The target is an AAA-ATPase-like domain-containing protein from Bacillota.

Target sequence: MLKYAKSIPFNMIHVCIDEYDHFQMKGYAYNNTIESPIEFFDIHEIILRFEEVFNKNGNPLSSHLSRSFMKQEAVGRYQNKPEVLCDWETIAKKRGKITDFDIVVQSRRQATWQGSLFFDGQEIVFQDVLEMIKIIDKKMNELLKKS

Starting minibinder: GAKEKAKKILKRNYKFTIEIIENIEDVDDEIKEIIKEIIEIIFDIIEAIFDKVDDDDDDDEDIEYILLLFKKIIMFVAFFLLRAIADDIDDDDN

Computed backbone of the complex, before any changes:
């Protein structure tokens, strides 16, 4: 049984899906270091836009994310330490028309992401963004079949 | 049908990736052009593959797989370029 790291919302993306078919997902993605959600018209847009966000916030997003949330340590590494611009309590209330889930990015090694997806509180670990996308597509297809 | 929708999505994904690359600071314009040419070649190949897929094919899995393959390729290229800018690939310390 794999243990996921409970991370503070800094490296967490709350994804709300408003439209989905076999080829495209549309919606909004939230994170507490961005003032407004990122509108996406496919899942890979979340990945590329949040690469920009994570790069601006600093790198590393490693297994030691607690140091990234300590203001004094993070200030020593980065010129413009990112602030919380939207609290997680507000973000967690956002719902997608179809579904919503969370992405926790634990590390960004080997030119990709490692982390976990959380669907209805169930964790699914992924080792790269392609695996992540396939898991999301599979879950969305299951939801469409139940409808 | 599904082929036309897939081609529209492919074209949007291509344009989005090109926009991301264009806006990267601190990367030589020559490197950006090389990467954009590679992505354009990949886009053209995938679009040609879609032109060969029958519109009435009941097997949407082939179309989905081809789109997923394209997304993997463009994300790998974009990730590599974005990570190089963040200075995480400093080979001087290896």

All structures and changes in binding described here come from computation, not from measurement.

## Round 1: Phe79→Tyr

Phe79→Tyr, in the binder's third helix, leaves the modelled interaction about as strong as before. Phenylalanine rests against target Ile47, Leu48, Glu51 and Val129. Tyrosine, with its added hydroxyl, keeps only Leu48 and Glu51, and the binder shifts on the target. The starting design remains the parent sequence.

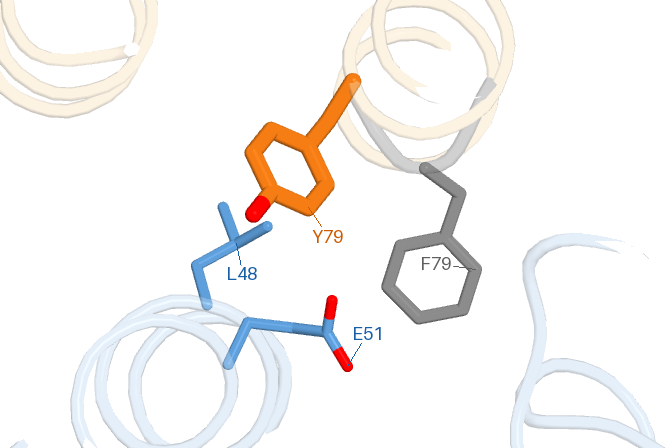
Phe79→Tyr near target Leu48 and Glu51, with the old binder overlaid on the new pose, the old side chain gray, the new one orange and target residues blue. The close-ups each come from a single predicted structure, whose polar contacts are dashed; the description keeps to bonds found in a majority of the models.

## Round 2: Glu19→Asp

With Glu19→Asp, in the first helix, predicted binding is essentially unchanged. The glutamate only grazes target Arg49, and the shorter aspartate has no lasting contact. Although the pose moves, this position seems to contribute little, and Glu19 stays.

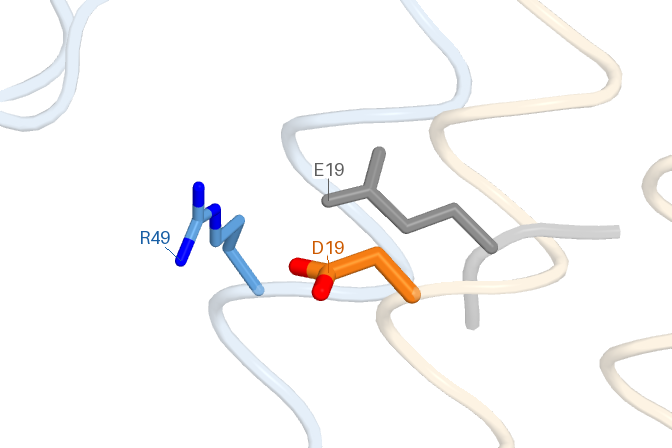
Glu19→Asp beside target Arg49.

## Round 3: Phe79→Met

Phe79→Met makes a predicted binder on a par with the parent sequence. Methionine keeps target Ile47, Glu51 and Val129, gives up Leu48, and reaches loop residues Thr112 and Trp113. A flexible hydrophobic chain can apparently stand in for the ring, but it brings no advantage and is not kept.

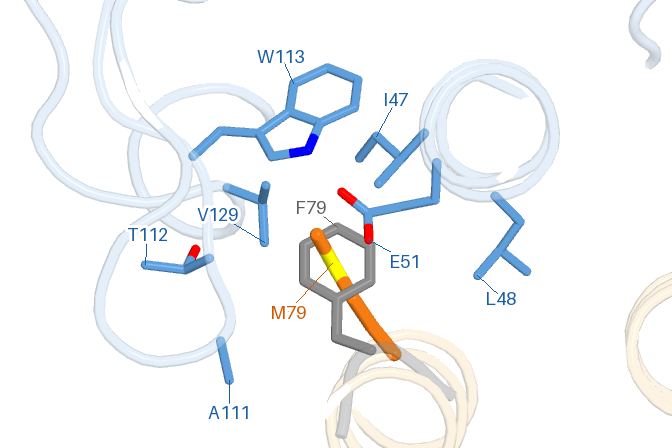
Phe79→Met among target Ile47, Leu48, Glu51, Thr112, Trp113 and Val129.

## Round 4: Glu64→Arg

Glu64→Arg, in the third helix, makes the modelled interaction much stronger. Like the glutamate, arginine lies against target His22 and Phe23, but it also reaches Asn141 and forms a salt bridge with Asp137. Replacing a negative charge with a positive one near that aspartate probably explains much of the gain.

Elsewhere, binder Leu68 meets target Asp137, binder Asn13 hydrogen-bonds to target Asp42, and binder Met75 takes over from Phe79 against target Leu48. This variant becomes the parent sequence.

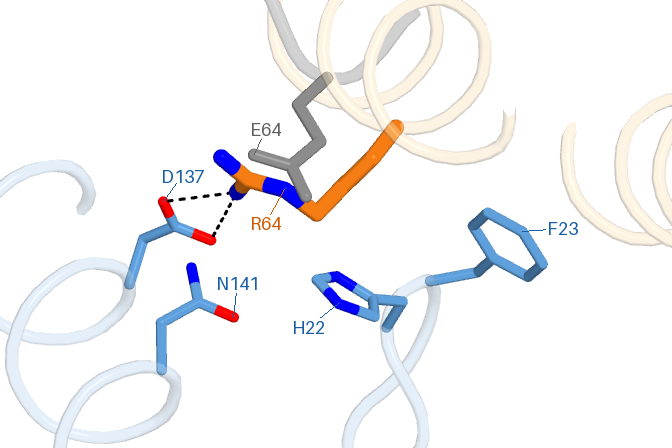
Glu64→Arg with target His22, Phe23, Asp137 and Asn141.

## Round 5: Met75→Gln/Arg83→Glu

Met75→Gln/Arg83→Glu is a far poorer predicted binder, with no reliable placement on the target, and is dropped. In the parent sequence, Met75 sits among target His44, Ile47, Leu48 and Ile133, a mostly hydrophobic setting for a polar glutamine. Binder Arg83 forms a salt bridge with target Glu51 and lies near Ala111 and the like-charged Arg108. Either change could be responsible.

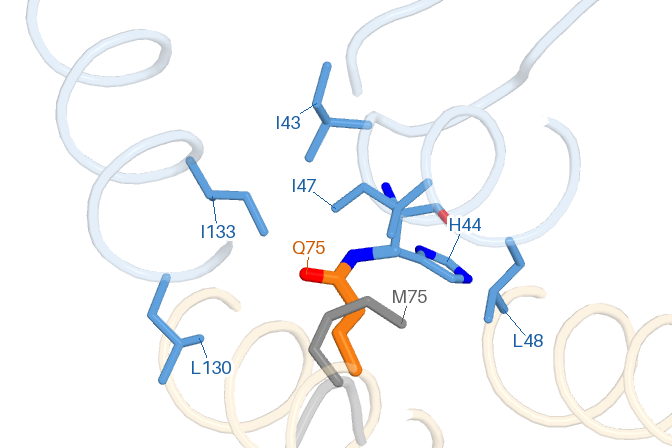
Met75→Gln near target His44, Ile47, Leu48 and Ile133.

## Round 6: Leu67→Phe

The modelled interaction gets much weaker with Leu67→Phe, and no convincing complex emerges. Leucine, in the third helix, presses against target Phe23. Phenylalanine is also hydrophobic, so the likely problem is shape: a larger, rigid ring may not fit the space. Leu67 stays.

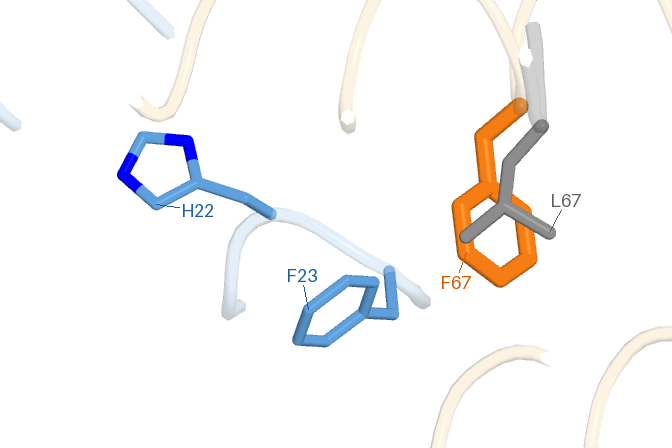
Leu67→Phe beside target His22 and Phe23.

## Round 7: Phe79→Leu

Phe79→Leu gives a poorer predicted binder and is set aside. Leucine retains target Ile47, Glu51 and Val129, but loses Ala111, Thr112 and Trp113, which the ring touches in the current parent sequence. The pose shifts, breaking the salt bridge between binder Arg64 and target Asp137 and taking binder Ala2 and Ile63 off target Phe23. Leucine may be too short here, given that the longer tyrosine and methionine are tolerated in the starting design.

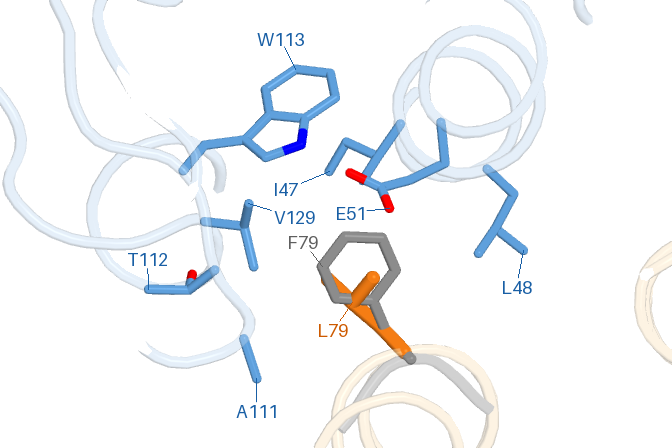
Phe79→Leu among target Ile47, Glu51, Ala111, Thr112, Trp113 and Val129.

## Round 8: Leu67→Phe/Met75→Gln

Combining Leu67→Phe/Met75→Gln greatly weakens the modelled interaction and leaves the pose uncertain. The pair alters both the contact with target Phe23 and the packing around target Ile47, Leu48 and Ile133. Since Leu67→Phe is already damaging alone, this round says little about the glutamine. Neither mutation is kept.

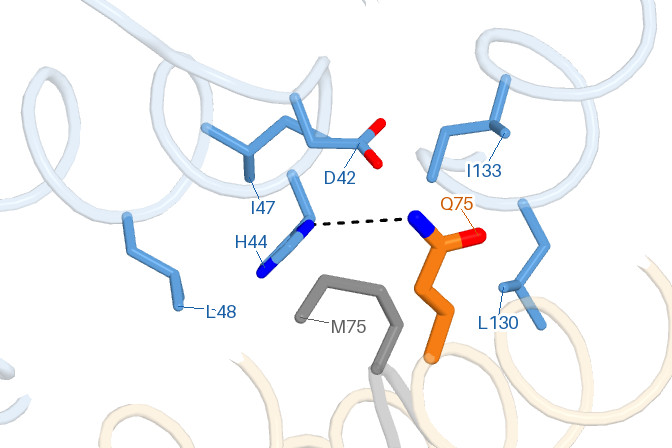
Met75→Gln with target Asp42, His44, Ile47, Leu48 and Ile133.

## Round 9: Met75→Gln

On its own, Met75→Gln is a much poorer predicted binder, again without a dependable pose. This mutation is therefore enough to account for the loss in round 5. Glutamine is close to methionine in size, but its amide needs hydrogen-bond partners that the side chains of target Ile47, Leu48 and Ile133 cannot offer. Polarity is the probable cause, and Met75 stays.

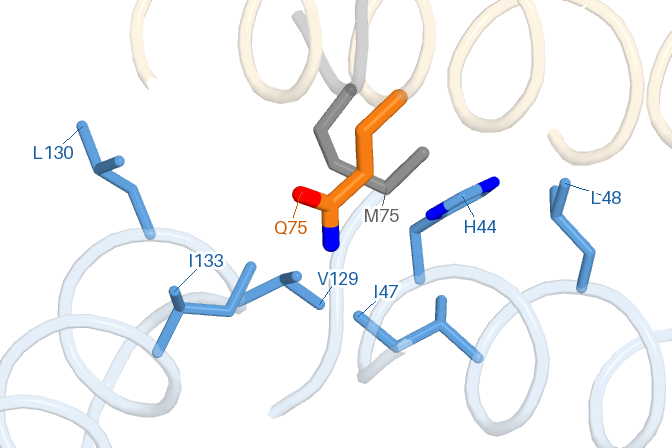
Met75→Gln near target His44, Ile47, Leu48, Val129 and Ile133.

## Round 10: Asn13→Leu/Lys71→His

Under Asn13→Leu/Lys71→His, the modelled interaction becomes far weaker and the binder finds no settled position. Both original residues touch target His44 and engage target Asp42, Asn13 through a hydrogen bond and Lys71 through a salt bridge. Leucine's side chain cannot hydrogen-bond, and histidine is shorter than lysine and usually neutral. Asp42 may thus be left without partners, though the two effects cannot be separated. The pair is discarded.

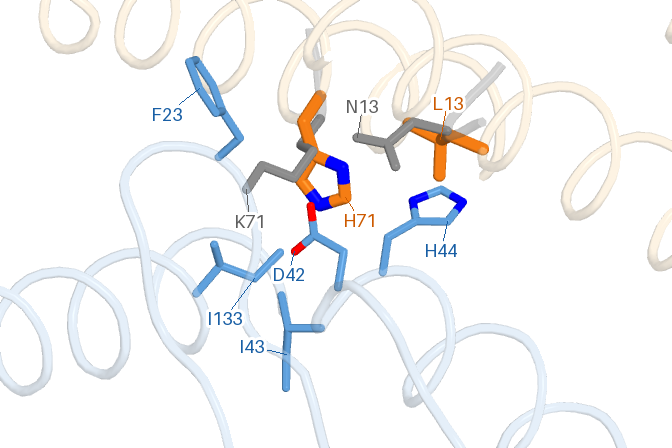
Asn13→Leu/Lys71→His around target Asp42 and His44.

## Round 11: Arg83→Glu

Arg83→Glu alone makes little difference to predicted binding. The binder loses its salt bridge to target Glu51, but also the nearby like charge of target Arg108, and the glutamate hydrogen-bonds to target His64. These changes may roughly cancel, and the parent sequence stands.

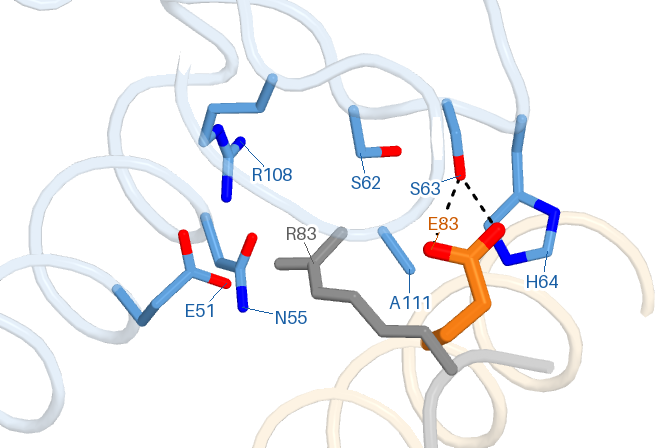
Arg83→Glu near target Glu51, His64, Arg108 and Ala111.

## Round 12: Arg12→Glu/Phe79→Leu

Arg12→Glu/Phe79→Leu yields a far poorer predicted binder that cannot be placed with confidence, so it goes no further. Arg12, in the first helix, rests on target Phe41 and forms a salt bridge with target Glu45, which a glutamate would be expected to repel. Phe79→Leu costs less by itself, suggesting that the charge reversal adds to the damage, at least in this combination.

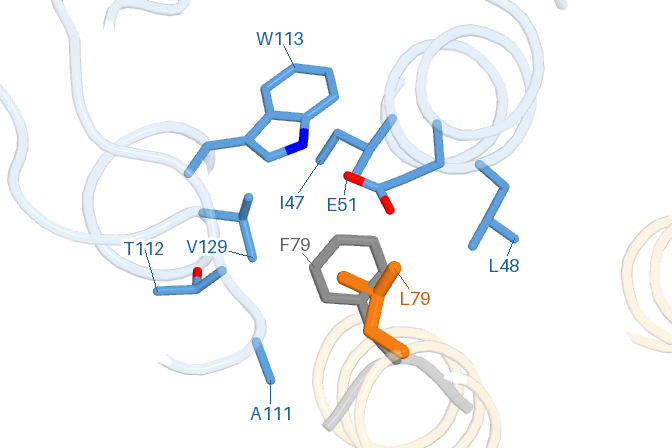
Phe79→Leu with target Ile47, Leu48, Glu51, Trp113 and Val129.

## Round 13: Phe16→Met

The modelled interaction gets weaker with Phe16→Met. The ring, on the first helix, covers target Glu45, Leu48 and Arg49, whereas methionine touches His44 and Glu45. A broad aromatic face seems better suited to spanning Leu48 and the nonpolar stem of Arg49, and Phe16 is retained.

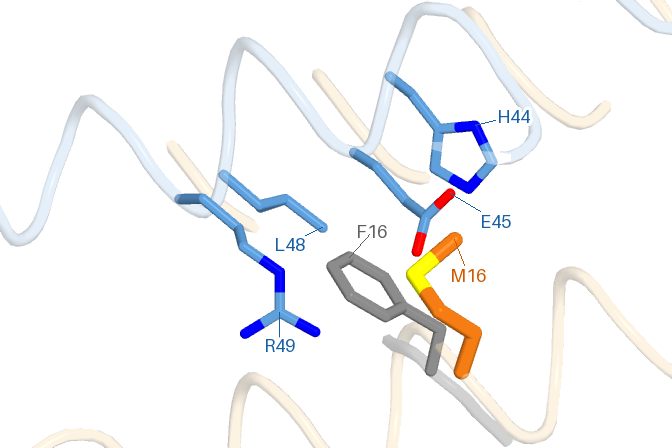
Phe16→Met against target His44, Glu45, Leu48 and Arg49.

## Round 14: Phe80→Tyr

Phe80→Tyr is neither a better nor a poorer predicted binder. This third-helix residue trades contact with target Ala111 for its neighbor Thr112. There appears to be room for a hydroxyl beside this loop but no benefit, so the mutation is not carried forward.

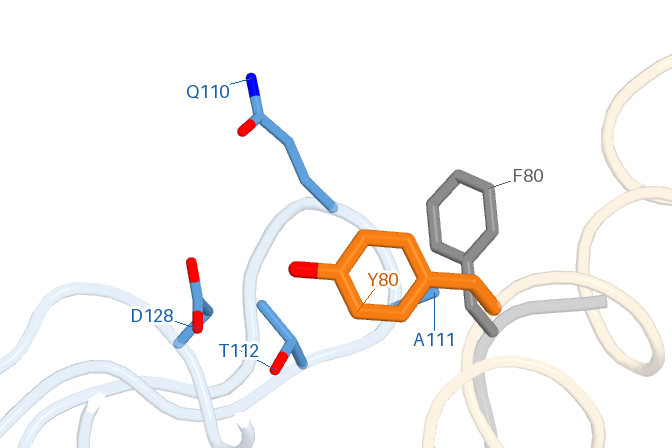
Phe80→Tyr near target Ala111 and Thr112.

## Round 15: Ile20→Tyr/Ile74→Leu

With Ile20→Tyr/Ile74→Leu, the modelled interaction gets stronger. Ile20, in the first helix, touches target Leu48 and Arg49, while the larger tyrosine lies across Leu48, Glu51 and Glu52. A ring with a polar tip plausibly suits this mixed surface. Binder Ile74 merely brushes target His44, and leucine there makes no consistent contact.

Binder Thr17 and Phe79 also close in on target Leu48, while binder Asn13 loses its hydrogen bond to target Asp42. The contacts point toward the tyrosine, but neither mutation is tested alone. Both enter the parent sequence.

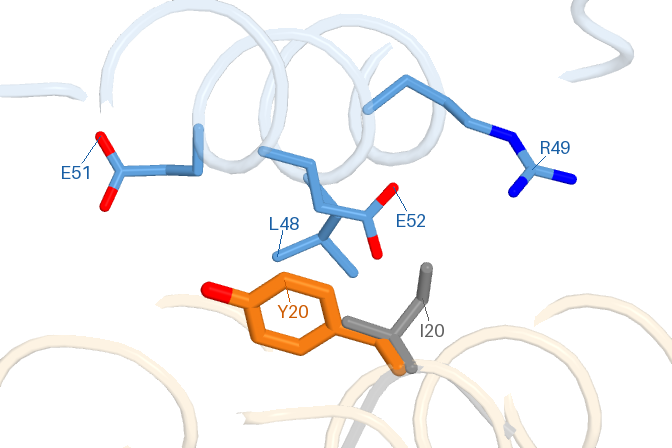
Ile20→Tyr with target Leu48, Arg49, Glu51 and Glu52.

## Round 16: Met75→Lys/Arg83→Glu

Met75→Lys/Arg83→Glu is a much poorer predicted binder, lacks a credible pose, and is not adopted. Binder Arg83 now touches only target Ala111, and glutamate there is neutral in round 11. Suspicion therefore falls on the lysine, which would bring a charge into methionine's site among target Ile47, Leu48 and Ile133, where even glutamine is poorly tolerated.

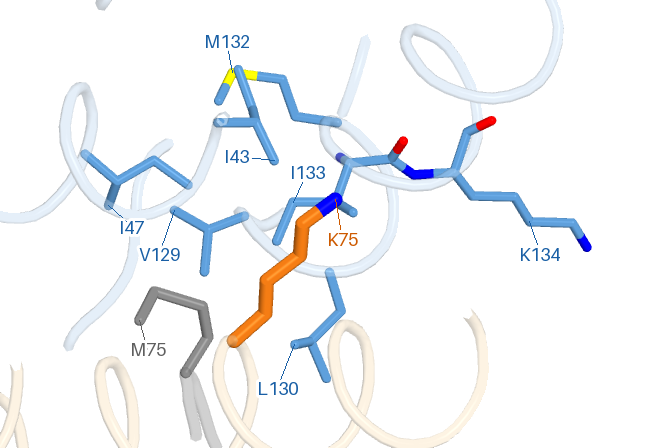
Met75→Lys near target Ile47, Val129, Leu130 and Ile133, with the variant overlaid on the earlier design's pose.

## Round 17: Arg83→Ser

Arg83→Ser makes a better predicted binder and joins the parent sequence. Arginine rests against target Ala111, which serine scarcely reaches. Binder Arg64 also loses target Asn141, and binder Lys71 loses a hydrogen bond to the backbone of target Phe23. The contacts do not explain the gain. Since glutamate brings no improvement on an earlier parent sequence, a small, uncharged residue may simply sit more easily here.

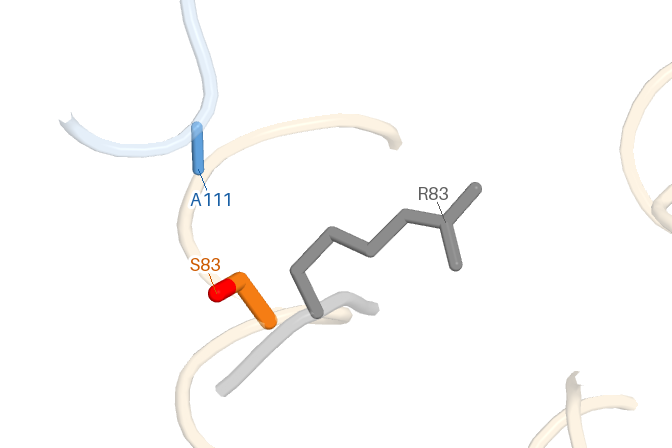
Arg83→Ser beside target Ala111.

## The resulting design

The best design carries Ile20→Tyr/Glu64→Arg/Ile74→Leu/Arg83→Ser. It is a far better predicted binder than the starting design, and its interface is modelled with confidence.

Final sequence: GAKEKAKKILKRNYKFTIEYIENIEDVDDEIKEIIKEIIEIIFDIIEAIFDKVDDDDDDDEDIRYILLLFKKILMFVAFFLLSAIADDIDDDDN

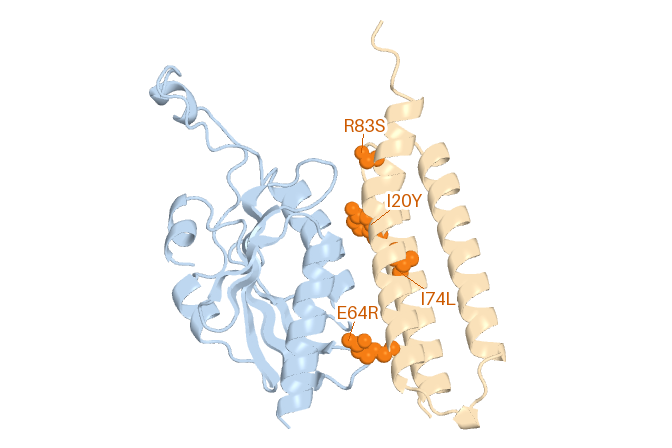
The whole final complex, with the target pale blue, the binder pale orange and the side chains that differ from the start as orange spheres.

## What this target wants

The predictions favor hydrophobic packing around target Ile47, Leu48 and Ile133. The binder supplies this with methionine at 75, an aromatic ring at 16, and a large nonpolar residue at 79, where phenylalanine or methionine serves. Tyrosine at 20, introduced together with leucine at 74, extends the coverage toward target Glu51 and Glu52. Target Phe23 forms a second anchor, surrounded by binder residues that include Ile9, Ile63 and Leu67.

Around these patches, the predictions favor positive charges facing the target's acidic residues. The clearest case is binder Arg64 with target Asp137. Binder Lys71 with target Asp42 and binder Arg12 with target Glu45 also look worth preserving, though their evidence comes from double mutations. Binder position 83 does best with a small serine, while 19 and 80 tolerate the conservative changes tried.

The predictions argue against a polar or charged side chain at binder position 75, a bulky ring at 67, leucine at 79, methionine at 16, and a negative charge at 64.